Student: A lone tryptophan marks the binding site on our target, a pyridoxamine 5'-phosphate oxidase N-terminal domain-containing protein from a Patescibacteria bacterium.

The target is: MNLSKQQQDTILRASSKALATYSDIHGLNVVPVSTINMVNHHVVLCNYFMNKTHENIVHDHHVALACWSDGCGIQMKGTAQYHESGDLFEHMREGVARIHPERTLRGIIVITVDHIFDISLPNGV

The starting 66-residue minibinder is: GLDMSLLSEKERKRIVKLLKKAKKSGSKEAMAAALAAAAPFLQSKDPEAFKGKEYSFDEILSDVES

Modelled complex:
Amino acid sequence: MNLSKQQQDTILRASSKALATYSDIHGLNVVPVSTINMVNHHVVLCNYFMNKTHENIVHDHHVALACWSDGCGIQMKGTAQYHESGDLFEHMREGVARIHPERTLRGIIVITVDHIFDISLPNGV
Amino acid sequence: GLDMSLLSEKERKRIVKLLKKAKKSGSKEAMAAALAAAAPFLQSKDPEAFKGKEYSFDEILSDVES
Repeated sequence: MNLSKQQQDTILRASSKALATYSDIHGLNVVPVSTINMVNHHVVLCNYFMNKTHENIVHDHHVALACWSDGCGIQMKGTAQYHESGDLFEHMREGVARIHPERTLRGIIVITVDHIFDISLPNGV
Repeated sequence: GLDMSLLSEKERKRIVKLLKKAKKSGSKEAMAAALAAAAPFLQSKDPEAFKGKEYSFDEILSDVES
């Protein structure tokens, strides 16, 4: 789906981000996300350390991604494709090598967003 | 694991309620959505616990219930 400018800004500027995945092999799993980009309405994540998450995506493409700041955020549901090569992967790898030279980009996760929900925890956050 | 002293009792109980409701539904999609909604908040409270780690649903629920 096409994301509004406000939705894209919320995603890119969120202080905390987490990706949840699942499959019959590893069950439900959540991982923090540090690097997030927008490419033509697709959300692009960097895999530095993910193992169960990567395997989950290969077996079941359905994912949930949440972006959170100051008690408010958005949750996205969609489908993910995992890439370890190709033009976008190499572009991201070059960027990671400049900004985070101590990290190795193992792959990228390209998410097509199907649904967006506003989330907040109840008062007291 | 997570440092529970970083959460208020109100925050902990609301996260437990969210995760348990999703688990009771039996829907992997609902459980994933609930986990994704809770995890960024937990990460904001205890970033070092999440650094470079992958957590199962049951690990998160167990930590916040304890």

Tutor: Every structure and binding outcome here is a computer prediction, not a measurement. Each mutant is built on and compared with the baseline, the best design so far.

Student: Pro40, in the binder's second helix, touches target Ser16, Lys17, Ala18 and Ala66. Is predicted binding worse or better with P40A?

Tutor: Far better, and this becomes the baseline. Ala40 keeps the Ala66 contact. Removing proline probably relieves strain in the helix, since the contacts alone don't explain the gain.

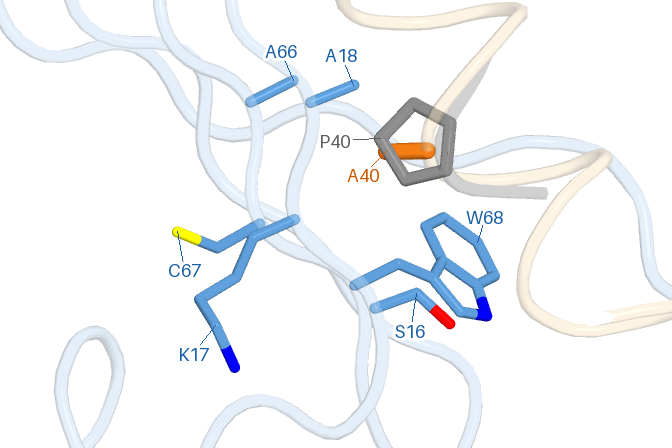
P40A near target Ser16, Ala66 and Trp68, with the old side chain gray, the new one orange and target residues blue. Only one of the repeated predictions is pictured each time, with dashes for its possible hydrogen bonds; a bond that most other predictions lack is treated as absent in the text.

Student: Binder Ala40 rests on target Ala66, while Val16 in the first helix has no steady partner. How does V16K with A40F rank against the baseline?

Tutor: The baseline is predicted to bind far more strongly. The mutant cannot be placed reliably. Phenylalanine may be too bulky here, though V16K could also contribute.

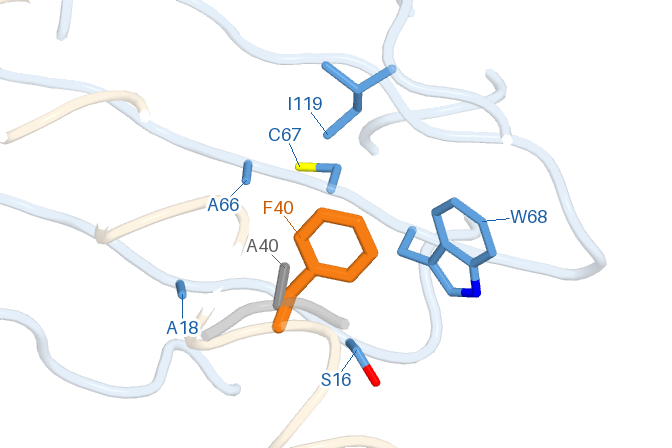
A40F near target Ala18, Ala66 and Trp68.

Student: The binder's loop residue Glu54 hydrogen-bonds to the backbone of target Asn51, Lys52 and Thr53; Ile60, in its third helix, grazes target Val30. How does binding shift, if at all, with E54R and I60L?

Tutor: Sharply downward, in the prediction. Arg54 touches target Val31 and bonds to Phe49's backbone, while Leu60 has no lasting contact. Arginine cannot accept hydrogen bonds as glutamate does, which plausibly matters.

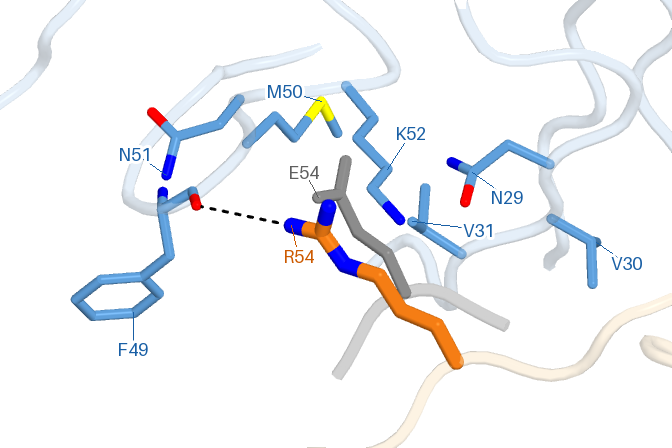
E54R near target Val31, Phe49 and Lys52.

Student: In the binder's second helix, Ala39 touches target Val30, and Gln43 meets target Ser16 and Lys17. Might A39G with Q43W be expected to bind more poorly?

Tutor: No; binding should be similar, so the baseline stays. Trp43 covers target Ala18, Val30, Val31 and Pro32, but Gly39 makes little contact and binder Phe50 leaves Pro32. Gains and losses may cancel.

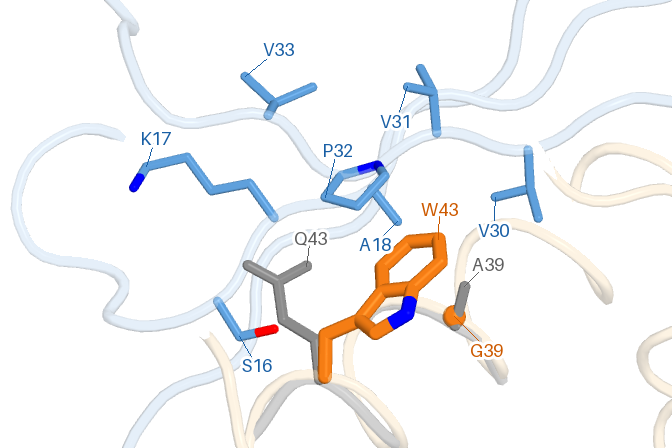
Q43W and A39G near target Ala18, Val30 and Pro32.

Student: Binder Lys10 brushes target Pro122, and binder Ala33's backbone bonds to target Gln75. Is modelled binding worse or better with K10D and A33P?

Tutor: Neither; it is about unchanged, and the pair is dropped. Asp10 has no stable contact, while Pro33 keeps the bond and adds target Ala64 and Lys77. Proline may be easier to accommodate this early in the second helix.

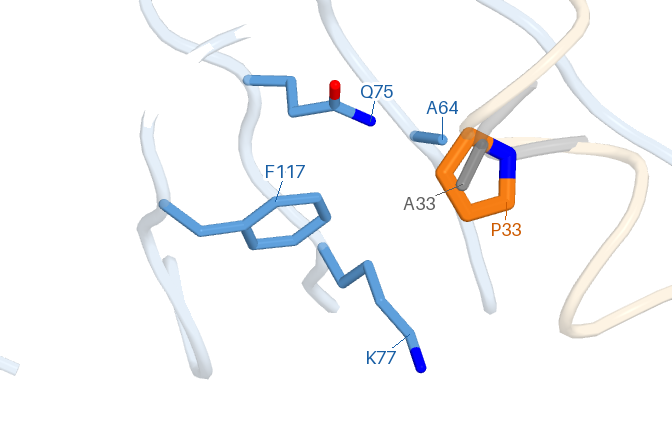
A33P near target Ala64, Gln75 and Lys77.

Student: Gly52, in the binder's loop, only skims target Phe49. Which binds more strongly, G52V or the baseline?

Tutor: The baseline is predicted to. Valine makes the same faint contact, so the interface offers no explanation. Perhaps the loop needs glycine's backbone freedom.

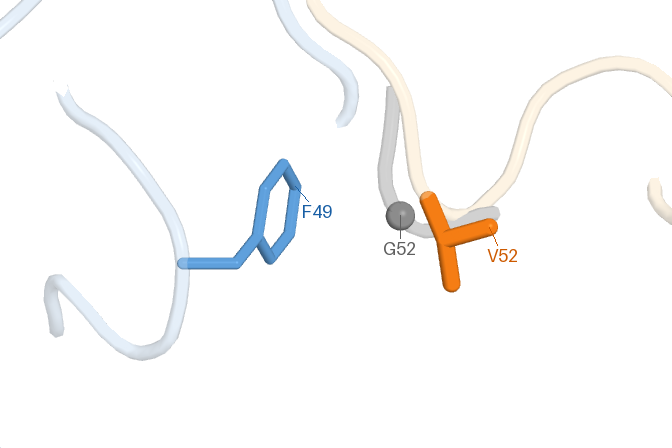
G52V near target Phe49.

Student: Binder Ala32 lies against target Tyr22, and Glu54 holds the target backbone from Asn51 to Thr53. Does binding shift with A32L and E54D?

Tutor: No appreciable shift is predicted, so neither is kept. Leu32 spreads across target Ala20, Thr21, Tyr22, Leu28 and His62. The shorter Asp54 loses the backbone bonds but forms a salt bridge with target Lys52. Either gain might offset that loss.

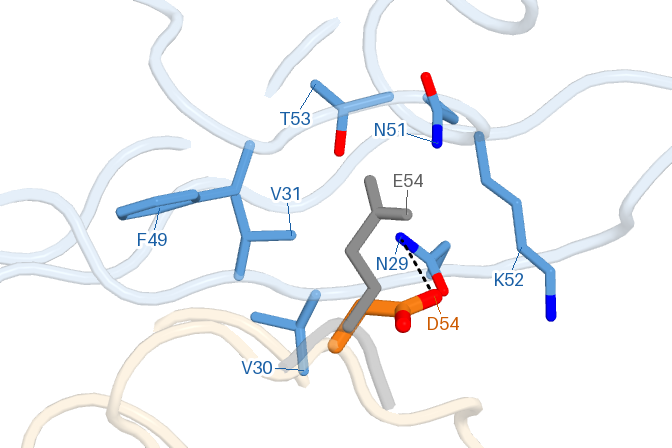
E54D near target Asn29, Lys52 and Thr53.

Student: Glu11, in the binder's first helix, grazes target Gly124 and Val125; Phe57, in its third, grazes target Leu28. Might E11M with F57L bind more poorly?

Tutor: Yes, poorer binding is expected. Met11 reaches the target's tryptophan, Trp68, and Leu121, and Leu57 bonds backbone to backbone with Leu28. However, binder Lys28 and Leu35 lose contacts, so the additions may cost some fit along the second helix.

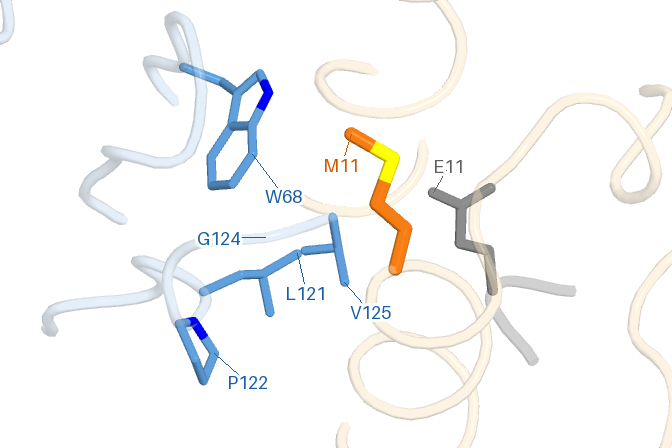
E11M near target Trp68, Leu121 and Val125.

Student: Glu29, in the binder's second helix, hardly reaches target Tyr22 and Lys77, while its loop residue Tyr55 pairs backbones with target Val30. Is predicted binding worse or better with E29R and Y55R?

Tutor: Better, and both join the baseline. Arg29 lies on target His62 and forms a salt bridge with Asp114; Arg55 preserves the backbone pairing. The new charge pair may help, but neither substitution is seen alone.

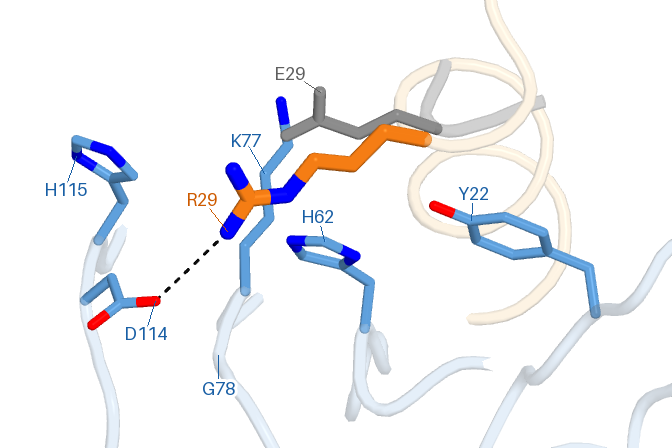
E29R near target His62, Lys77 and Asp114.

Student: Binder Arg29 now engages target His62 and Asp114, and binder Ser56 brushes target Leu28. How does R29E with S56G rank against the baseline?

Tutor: They look equivalent in the prediction, so the baseline stands. Glu29 settles against target Lys77, and Gly56 still brushes Leu28. The salt bridge thus seems dispensable, perhaps because this patch offers partners of both charges.

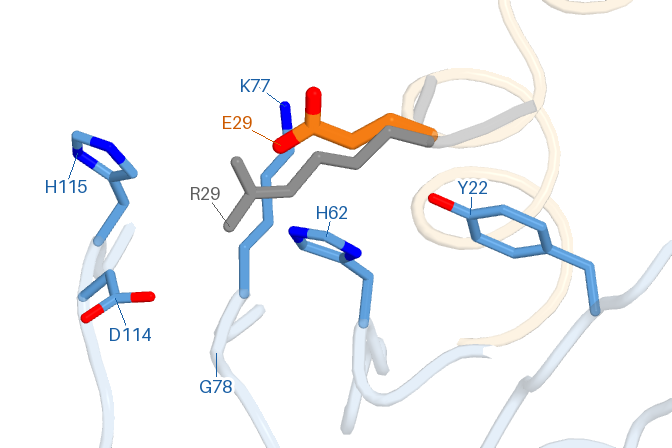
R29E near target His62, Lys77 and Asp114.

Student: Binder Lys53 lightly touches target Val30 through Pro32 and Phe49, beside Glu54 and its bonds to the target backbone. How does binding shift with K53D and E54N?

Tutor: It is predicted to fall steeply. Asp53 only grazes Val30, and Asn54 merely rests on target Asn29. Alongside the arginine and aspartate mutants, this suggests position 54 needs an acid, although each carries a second substitution.

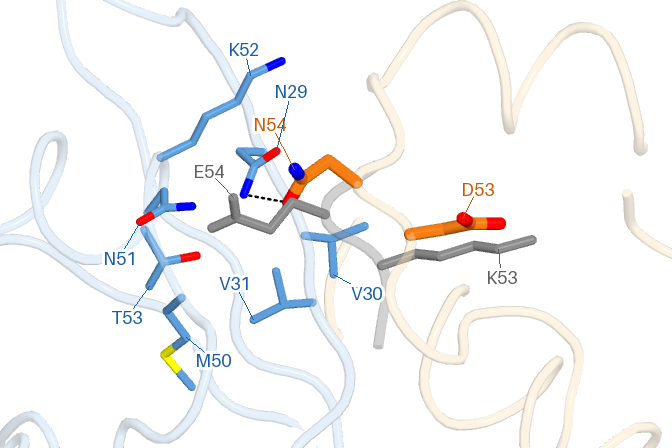
E54N and K53D near target Asn29, Val30 and Lys52.

Student: Ser44, late in the binder's second helix, skims target Ser16 and Trp68, as Ser56 does target Leu28. Might S44P with S56A bind more poorly?

Tutor: Yes, far poorer binding is expected, and no dependable bound arrangement emerges. Proline may distort the helix here, though S56A cannot be cleared.

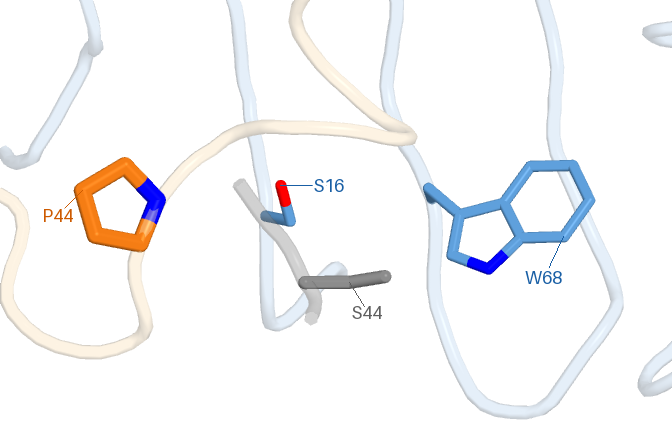
S44P, overlaid on the earlier design's pose, near target Ser16 and Trp68.

Student: Binder Leu35, midway along that helix, nestles among target Ala20, Leu28, Asn29 and Val30. Is computed binding worse or better with L35K?

Tutor: Far worse; the mutant finds no convincing position on the target. This single substitution probably forces a charge into a largely hydrophobic patch, where shedding water is costly.

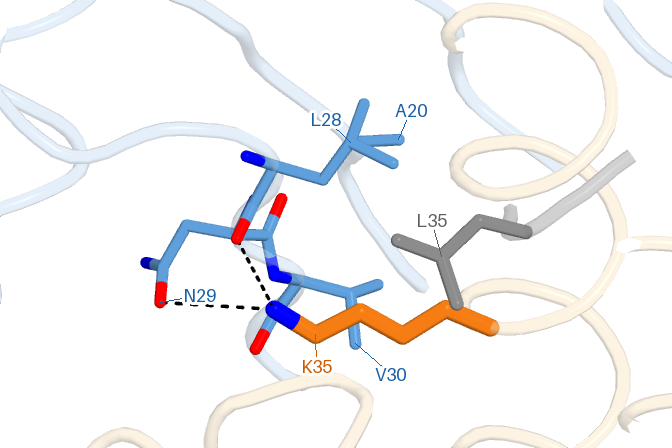
L35K near target Ala20, Leu28, Asn29 and Val30.

Student: Binder Glu11 grazes target Val125, and binder Gln43 bonds to target Lys17's backbone and touches Pro32. Which binds more strongly, E11I with Q43N or the baseline?

Tutor: The baseline, by prediction. Ile11 reaches target Trp68, Gly71 and Leu121, Asn43 bonds to target Ser16 instead, and binder Phe57 loses a backbone bond. Asparagine may be too short, though both mutants with a hydrophobic residue at position 11 fare worse.

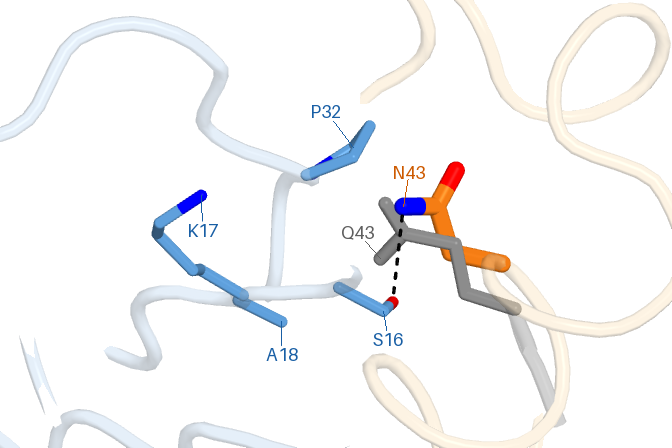
Q43N near target Ser16, Lys17 and Pro32.

Student: Binder Ala36 sits on the target strand at Ala64 and Leu65, and binder Ala39 on target Val30. How does binding shift, if at all, with A36L and A39M?

Tutor: Modelled binding drops a long way. Leu36 touches target Ala18, Ala20, Ala64, Ala66 and Gln75, and Met39 stays on Val30, but binder Lys28, Arg29 and Met31 lose contacts. Extra bulk probably levers the helix away from the strands.

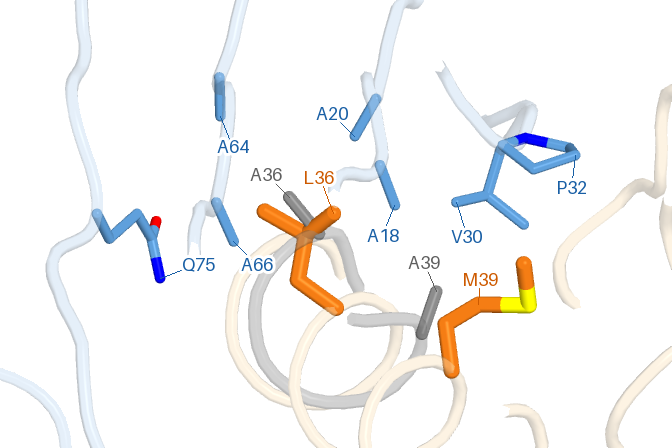
A36L and A39M near target Val30, Ala64 and Ala66.

Student: Binder Ala37 scarcely meets target Ala66, Gln75 and Ile119, and Asp63 in the third helix has no steady partner. Might A37Q with D63E be expected to bind more poorly?

Tutor: No; it should bind better, and both enter the baseline. Gln37 hydrogen-bonds to Gln75 and leans on Ile119, while Glu63 still lacks a partner. Glutamine may bridge a gap that alanine leaves, although its effect isn't isolated.

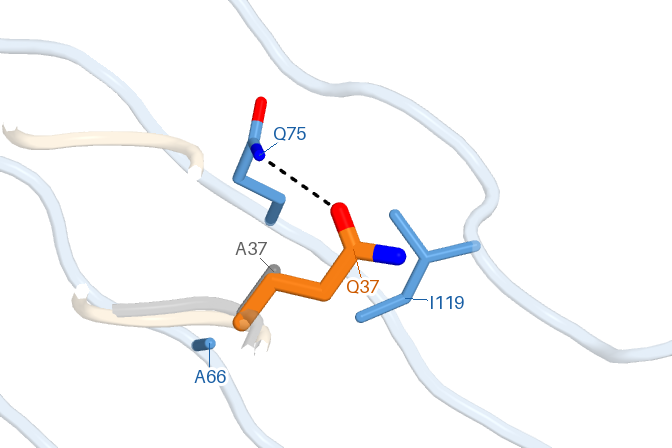
A37Q near target Ala66, Gln75 and Ile119.

Student: Binder Ala34 brushes target Gln75, and Ala36 still sits on target Ala64 and Leu65. How does A34Y with A36Q rank against the baseline?

Tutor: The baseline is predicted to be far stronger. Tyr34 makes no consistent contact. Gln36 bonds to target Ala66's backbone, but binder Ala32 and Ala33 lose packing, again suggesting too little room at position 36.

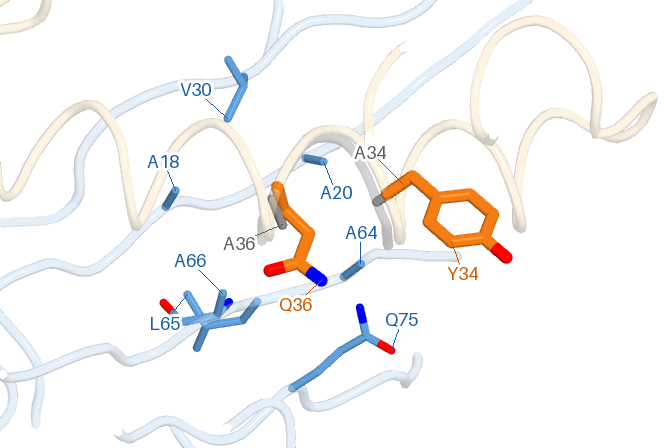
A36Q and A34Y near target Ala64, Ala66 and Gln75.

Student: Which design comes out best overall?

Tutor: The one carrying P40A, E29R, Y55R, A37Q and D63E. It is predicted to bind far better than the start, with a confidently modelled interface.

Its sequence is: GLDMSLLSEKERKRIVKLLKKAKKSGSKRAMAAALAQAAAFLQSKDPEAFKGKERSFDEILSEVES

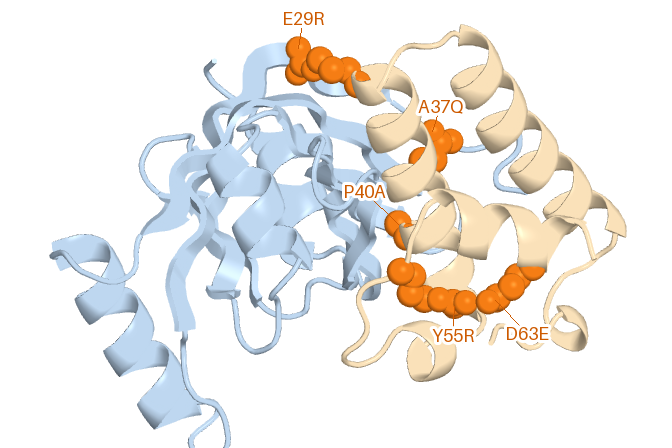
The whole final complex, with the target pale blue, the binder pale orange and side chains that differ from the start as orange spheres.

Student: So what does this target want from a binder?

Tutor: The predictions favor a helix lying close against its strands. On the binder, that means hydrophobic Leu35, small alanines at 36 and 40, and probably glutamine at 37 to reach target Gln75, with Phe41 resting on target Trp68. In the binder's loop, they favor glycine at 52, an acid at 54 facing target Lys52, and backbone pairing between position 55 and target Val30. Binder position 29 appears to accept either charge.

They disfavor lysine at 35, bulk at 36 or 40, and proline late in that helix, though several of these lessons rest on paired substitutions. Added contacts seem worthwhile only when the helix stays seated.